# Side-chain swaps in a minibinder against a Nocardiopsaceae cyclase family protein

Target, possibly one domain of the full protein: MRLRRVVDLSRSIGPDTQPYPGDAAPRISTATTAADSGFNAVRVELGSHSGTHADAPYHFLDDGARLDELPLELFTGPAVVIDVTGRDDRSPIGRVDLAPWEDQLVSGTVVLLHTGWSAYYRTERYFDHPYLAGDAARFLVECGVRTVGVDCLSPDETPHGQHPGGEWPAHRAILGAGGTIIENLCHLEYIDFPRPWFSAFPIRLASDDGAPVRAVAMSWRD

Starting binder, 64 residues: DDVTVKVLPVKDFPINGNPKRRMRRITITITTRKNGYIYIKRIYIYINEKGIYISKRYYRERER

Here is the predicted structure of the unmutated complex.
């Protein structure tokens, strides 16, 4: 088996990163340059949930697993891309929307919700993404799914403007089951090959509630 | 009551990249203008070898 394609599903992290409301944007500053020291280096300041990143159960639960306590197998596996594109702002993704893919929702599968909202990155509309309703999130967990990725800011409603959000039922269901959530994915439309393999290993931060990942989808040759 | 129906072009795609498993998606928008409001019903129909799956959403806006 040989690697044929690698699709980058990740956002660049830097001053142009669109953070969750209330979070500080990442900072990148020069530490040294080739002219000054013979090599280039930067200093990076960022929140643990910056850009394309993974959530740990600890993010929501004081007694939940930290990111480095999760099995690495959660961050890699066969992908199922669920088409929920063309939806209206803040539209719920319910259990009925998952039904067309039901026979593929099994343990070890990475579910990727393709909302198409990555197109609105760094605009106000990015906050008005579709969201995973609580019944749909619980259904995924009942099927054995423990890894859910979204090409938007969050699988739950994001509070912004006059929208107060909710109580984060998707985070509670998935993280409460010991799973992980990958947020701020992009380019899910480029996963147009059979048997895509998803990988998004987080950087290993001490005591981590979440961390940036380099998320990819891979195509394999026979 | 003024009612319009818009049907988007059918989106046909391989399920998870598998050329042997096809999904068709049909999006229907029904717009009704009544009493100074615009009522929107969106219907998403997914069709594959296992069946037909229907999801519906309802919205209301004040007409300007």
């Amino acid at each position: 088996m040989r690697l044929r394609r690698v699709v980058d599903l990740s956002r660049s992290i830097g001053p142009d990163t669109q953070p969750y409301p209330g979070d500080a944007a990442p900072r990148i500053s020069t530490a040294t340059t080739a002219a000054d020291s013979g090599f280039n280096a930067v200093r990076v300041e960022l929140g643990s949930h910056s850009g394309t990143h993974a959530d740990a159960p600890y993010h929501f639960l004081d007694d939940g697993a930290r990111l480095d306590e999760l099995p690495l197998e959660l961050f890699t596996g066969p992908a199922v891309v669920i088409d929920v594109t063309g939806r209206d702002d803040r539209s719920p993704i319910g259990r009925v929307d998952l039904a067309p893919w039901e026979d593929q929702l099994v343990s070890g599968t990475v579910v990727l919700l393709h909302t198409g909202w990555s197109a609105y990155y760094r605009t106000e509309r990015y906050f008005d993404h579709p969201y995973l309703a609580g019944d749909a999130a619980r259904f995924l967990v009942e099927c054995g799914v423990r890894t859910v990725g979204v090409d938007c800011l969050s699988p739950d409603e994001t509070p912004h403007g006059q929208h107060p959000g909710g109580e984060w039922p998707a985070h509670r269901a998935i993280l409460g089951a010991g799973g992980t959530i990958i947020e701020n994915l992009c380019h899910l439309e480029y996963i147009d090959f059979p048997r895509p393999w998803f990988s998004a290993f987080p950087i290993r931060l001490a005591s981590d509630d979440g961390a940036p990942v380099r998320a990819v989808a891979m195509s394999w040759r026979d | 009551d003024d009612v319009t129906v818009k049907v988007l072009p059918v989106k046909d795609f391989p399920i998870n990249g598998n050329p042997k498993r096809r999904m068709r998606r049909i999006t229907i928008t029904i717009t009704t203008r009544k009493n100074g409001y615009i009522y929107i019903k969106r219907i998403y129909i997914y069709i594959n070898e296992k069946g037909i799956y229907i999801s519906k959403r309802y919205y209301r806006e004040r007409e300007r």

The target site is mostly loops, with short stretches of helix and strand. It offers acidic side chains (Asp83, Asp88, Asp97, Asp103), the basic Arg87, and a nonpolar patch at Pro100 and Trp101. All structures here are computer models, and the binding effects are predicted from them rather than measured.

Each mutant is made from and compared with the working design, the best so far.

## R21A/R42Y/S55R

Q: The binder's loop residue Arg21 forms a salt bridge with target Asp103, Arg42 on strand 4 pairs with target Asp88, and Ser55 on strand 5 hydrogen-bonds to target Asp97. What is the likely effect of R21A/R42Y/S55R?

A: A large predicted loss in binding. The model finds no reliable placement for the mutant. Lost salt bridges and crowding at position 55 are both plausible causes.

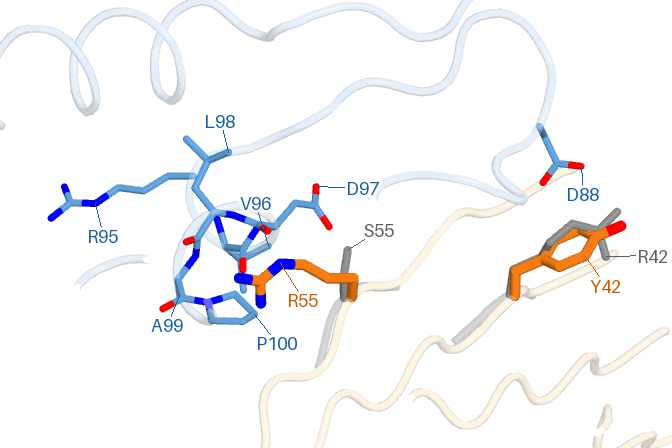
S55R and R42Y overlaid on the earlier pose near target Asp88 and Asp97, with old side chains gray, new ones orange and target residues blue. The close-ups each come from a single predicted structure, whose polar contacts are dashed; some don't hold up in repeat predictions, and the text doesn't count them.

## S55V

Q: With only Ser55 swapped, the binder's hydrogen-bond partner for target Asp97, does S55V make the binder less sticky?

A: Yes, far less sticky in the prediction, and no dependable complex emerges. Valine has no hydroxyl and puts a branched hydrocarbon beside a carboxylate, so this spot probably needs a small polar group.

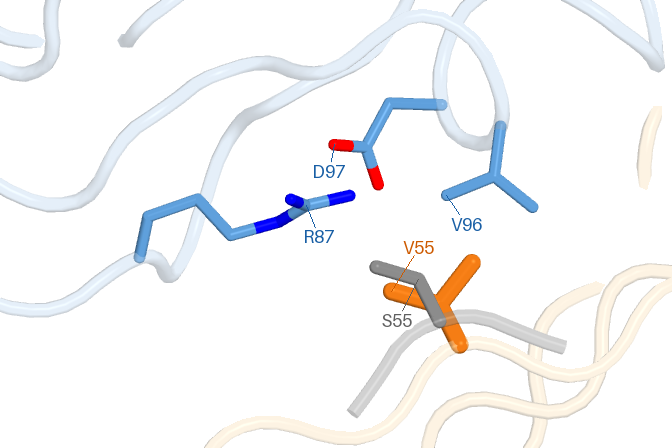
S55V overlaid on the earlier pose, with target Arg87, Val96 and Asp97.

## K11L/Y44E/N48I

Q: Binder Lys11 on strand 2 bonds with target Asp83 and Thr85. On strand 4, Tyr44 rests against target Arg87, and Asn48 hydrogen-bonds to the backbone of target Pro100. Is K11L/Y44E/N48I a better binder than the working design?

A: No, it is predicted to be much poorer, with an uncertain binding position. Leucine and isoleucine cannot replace the polar bonds, and the acidic site may repel glutamate. No single swap can be blamed.

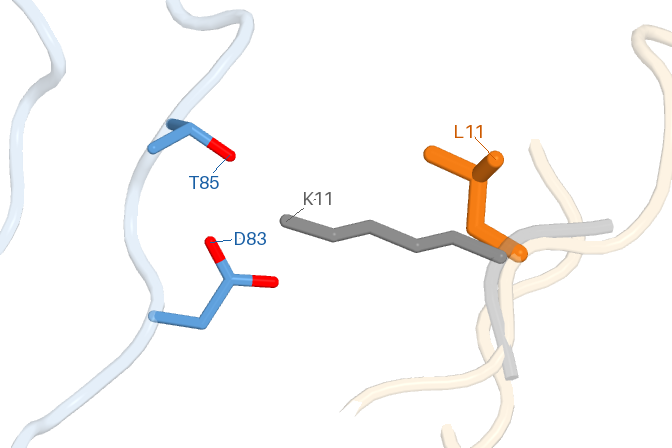
K11L on the earlier pose, beside target Asp83 and Thr85.

## R25W/R42E/Y59W

Q: Binder Arg25 on strand 3 bonds with target Asp83 and Thr85, and Arg42 pairs with target Asp88. Tyr59 on strand 5 hydrogen-bonds to target Asp88 and Ser91. Does R25W/R42E/Y59W weaken or strengthen the grip?

A: It greatly weakens the modelled grip, leaving no trustworthy contacts to inspect. Glutamate would face a like charge and target Asp83 would lose a positive partner, either of which could contribute.

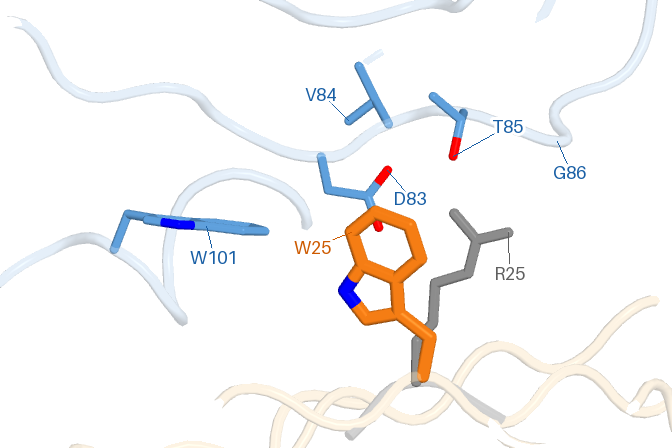
R25W on the earlier pose, near target Asp83, Thr85 and Trp101.

## F13Y

Q: Binder Phe13 on strand 2 lies against target Asp83 and Trp101. What is F13Y likely to do?

A: It brings a predicted gain and joins the working design. Tyr13 stays against target Asp83 and now hydrogen-bonds to it, while the Trp101 contact drops away. The new hydroxyl bond probably outweighs the lost packing.

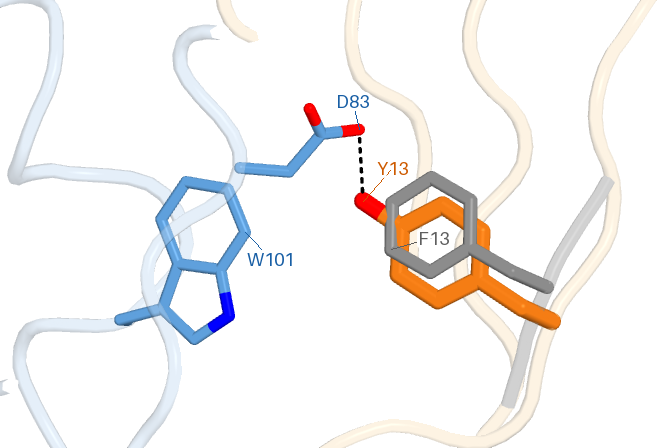
F13Y beside target Asp83 and Trp101.

## N16G/R21H/Y46F

Q: Binder loop residues Asn16 and Arg21 engage target Gln104 and Asp103, respectively. Tyr46 on strand 4 covers target Pro100 and Trp101 and hydrogen-bonds to Arg87 and the Asp83 backbone. Does N16G/R21H/Y46F reduce stickiness?

A: Yes, predicted stickiness falls sharply, and the mutant cannot be placed reliably. Each swap removes or alters a polar group, so the loss may be shared.

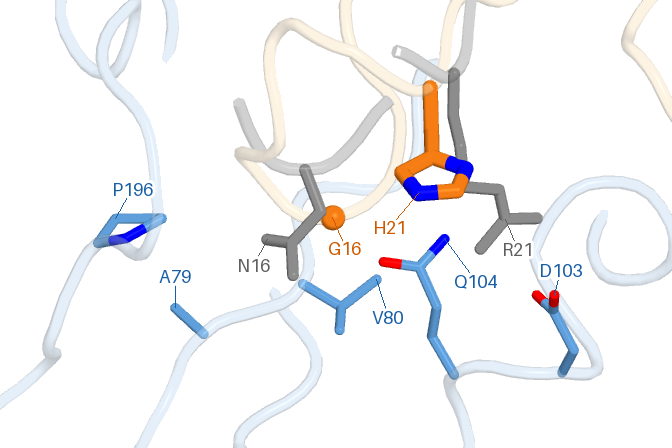
N16G and R21H on the earlier pose, near target Asp103 and Gln104.

## R42L

Q: Binder Arg42 forms a salt bridge with target Asp88. Does R42L bind better than the working design?

A: No, it is expected to bind far worse, and no convincing arrangement appears. Leucine offers aspartate neither charge nor a hydrogen bond, so this lone swap suggests that the salt bridge matters.

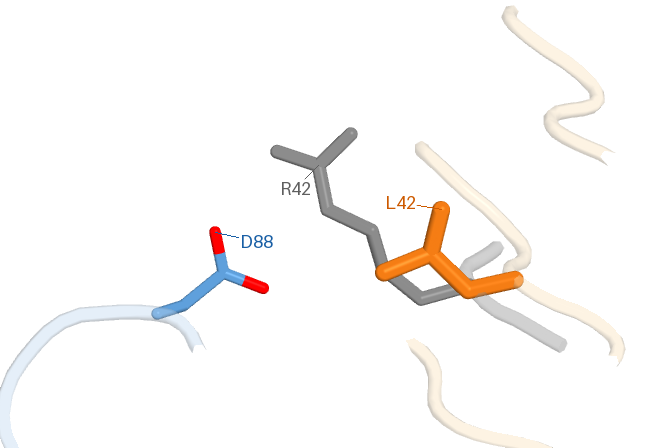
R42L on the earlier pose, facing target Asp88.

## Y13I/R42Y

Q: Binder Tyr13 hydrogen-bonds to target Asp83, while Arg42 pairs with target Asp88. Does Y13I/R42Y loosen or tighten the grip?

A: The computed grip is much looser, with no settled binding mode. Losing Arg42 may be enough, as with R42L, though isoleucine also lacks the useful hydroxyl.

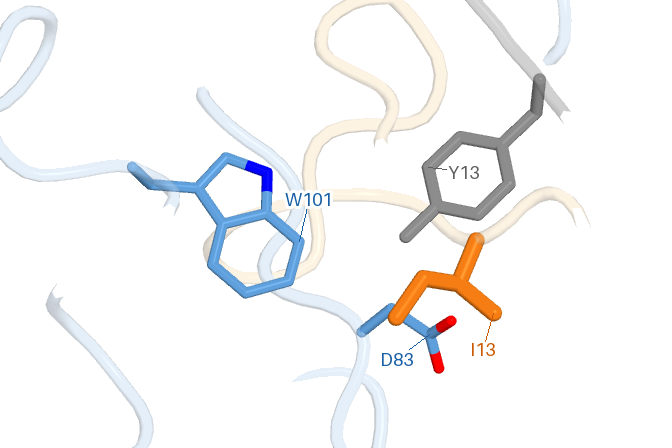
Y13I on the earlier pose, with target Asp83 and Trp101.

## Y13N/R21Q

Q: Binder Tyr13 and Arg21 bond with target Asp83 and Asp103, respectively. What effect should Y13N/R21Q have?

A: A large predicted loss, without a credible complex. Both replacements are polar, but asparagine may be too short to reach its partner, and neutral glutamine cannot form a salt bridge.

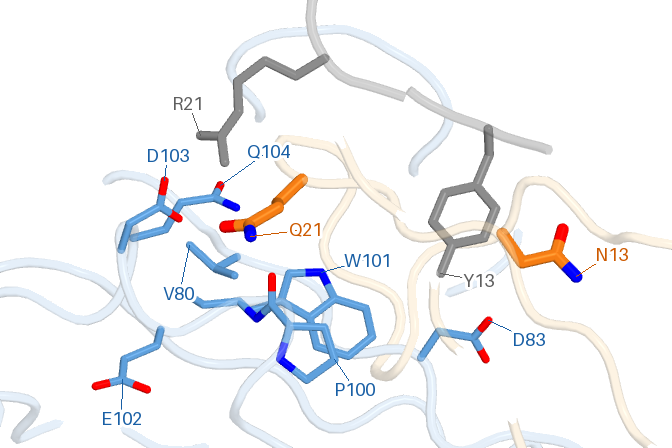
Y13N and R21Q on the earlier pose, near target Asp83, Trp101 and Asp103.

## Y53K/Y59F

Q: On binder strand 5, Tyr53 leans on target Ala99 and Pro100, and Tyr59 hydrogen-bonds to target Asp88. Is Y53K/Y59F less sticky?

A: Yes, much less by prediction, and its position on the target is unresolved. Lysine may cover a nonpolar surface less well than a ring does, but this mutant cannot separate the swaps.

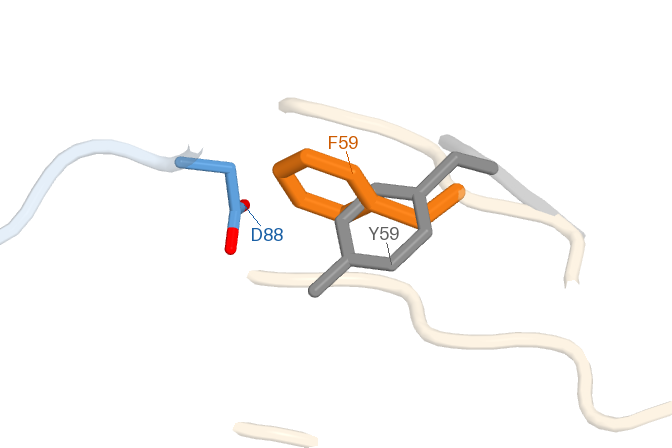
Y59F on the earlier pose, next to target Asp88.

## K11Q/Y13F/Y44I

Q: Binder Lys11 now only grazes target Thr85, Tyr13 bonds with target Asp83, and Tyr44 lies against target Arg87. Does K11Q/Y13F/Y44I improve on the working design?

A: No, it is modelled as a far poorer binder, with no firm placement. Y13F undoes the earlier gain, and isoleucine may fit against arginine less well than a flat ring.

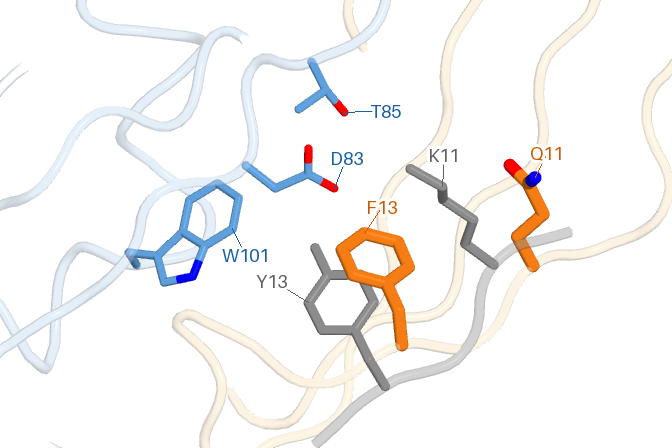
Y13F and K11Q on the earlier pose, with target Asp83, Thr85 and Trp101.

## M23L

Q: Binder Met23 on strand 3 nestles against target Pro100 and Trp101. Does M23L weaken or strengthen the grip?

A: It greatly weakens the predicted grip. Leu23 still touches target Trp101 but loses Pro100. Both side chains are nonpolar, so shape is the likely cause: flexible, unbranched methionine can reach across the patch.

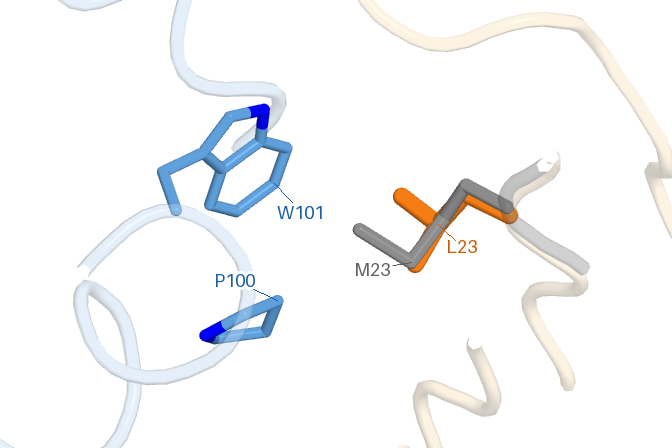
M23L with target Pro100 and Trp101.

## K50R/Y59G

Q: Binder Lys50, in a loop, touches target Asp103, while Tyr59 lies against target Asp88 and hydrogen-bonds to it. What is the likely effect of K50R/Y59G?

A: A predicted gain, so both swaps enter the working design. Arg50 keeps the contact with target Asp103, and Gly59 makes no lasting contact. These contacts do not explain the gain. Tyr59 does appear dispensable here, which casts suspicion on Y53K in the earlier pair.

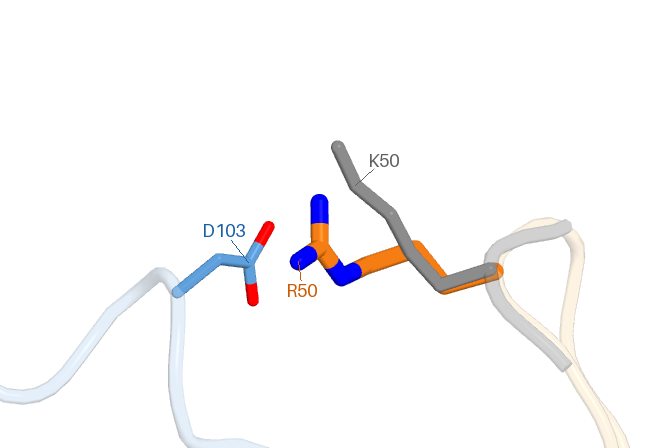
K50R beside target Asp103.

## N18W/M23N/Y44A

Q: Binder loop residue Asn18 brushes target Pro194, Met23 covers target Pro100 and Trp101, and Tyr44 meets target Arg87. Does N18W/M23N/Y44A make the binder less sticky?

A: Yes, far less in the model, which yields no reliable interface. Shorter side chains at 23 and 44 probably sacrifice packing, while the part played by Trp18 is unknown.

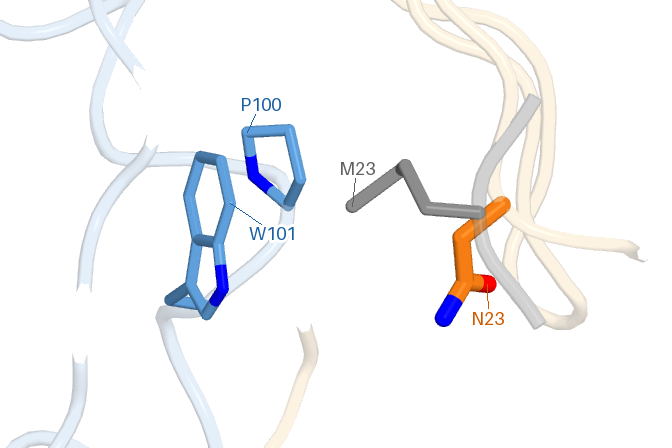
M23N with target Pro100 and Trp101.

## R21A/Y46W/R57K

Q: Binder Arg21 pairs with target Asp103, and Tyr46 sits among target Asp83, Arg87, Pro100 and Trp101. Arg57 on strand 5 bonds with target Asp97 and the Pro92 backbone, close to the like charge of Arg87. Is R21A/Y46W/R57K the better binder?

A: No, predicted binding is much poorer, and the geometry is uncertain. Tryptophan lacks tyrosine's hydroxyl and may crowd its neighbors, while alanine forfeits a salt bridge. Neither effect is isolated.

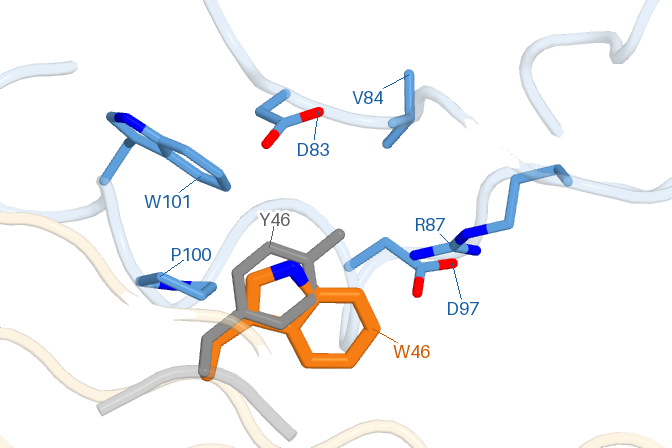
Y46W on the earlier pose, among target Asp83, Arg87, Pro100 and Trp101.

## R25K/I40V/R57K

Q: Binder Arg25 engages target Asp83 and Thr85, and Arg57 engages target Asp97 and Pro92, both close to target Arg87. Ile40 on binder strand 4 has no consistent target contact. Does R25K/I40V/R57K weaken or strengthen the grip?

A: It strengthens the predicted grip, and all three swaps are kept. The lysines preserve the salt bridges and hydrogen bonds. Lys25 also presses against target Asp83 and is no longer close to Arg87, whereas Lys57 stays near that charge and loses its packing against target Pro92. Binder Tyr44 gains a hydrogen bond to the backbone of target Gly86.

Reduced repulsion at 25 may help, though no swap can take sole credit. R57K now seems an unlikely cause of the previous mutant's loss.

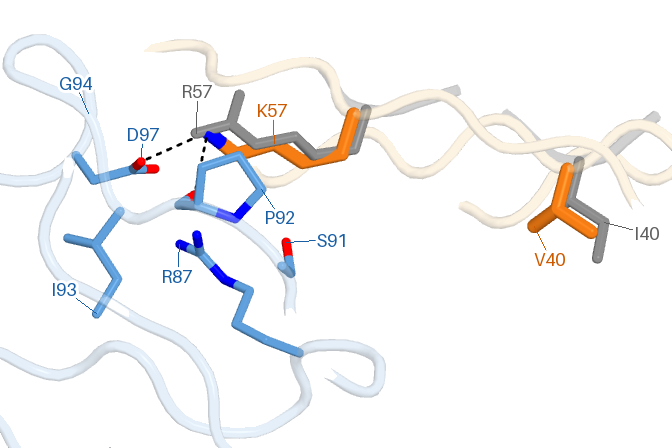
R57K and I40V, with target Arg87, Pro92 and Asp97.

## F13Y/R25K/I40V/K50R/R57K/Y59G

The best design overall carries these swaps. Its interface is modelled with confidence, and it is predicted to bind far better than the start.

Final sequence: DDVTVKVLPVKDYPINGNPKRRMRKITITITTRKNGYIYVKRIYIYINERGIYISKKYGRERER

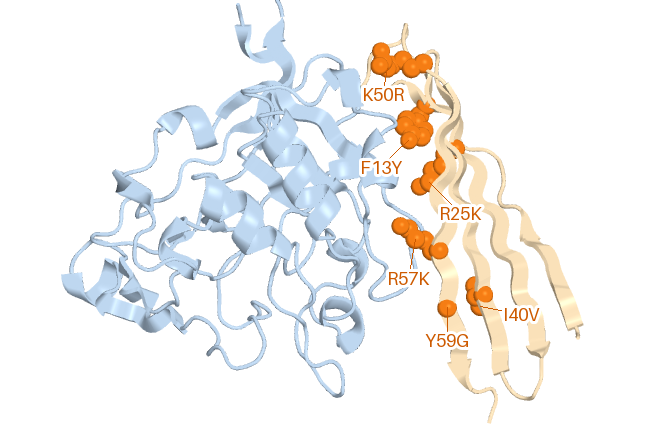
The final complex, with the target pale blue, the binder pale orange and the changed side chains as orange spheres.

For this target, the predictions favor positive or hydrogen-bonding partners for its aspartates, around close packing on Pro100 and Trp101. Single swaps give the clearest evidence: binder Tyr13 for target Asp83, Arg42 for Asp88, a small polar Ser55 for Asp97, and a flexible Met23 for the nonpolar patch.

Combined swaps more tentatively favor lysines at binder positions 25 and 57, arginine at 21, and tyrosines at 44, 46 and 53, while 59 can do without a side chain. The predictions argue against removing or reversing the charge at 42, putting valine or a bulky residue at 55, and shortening or branching the side chain at 23.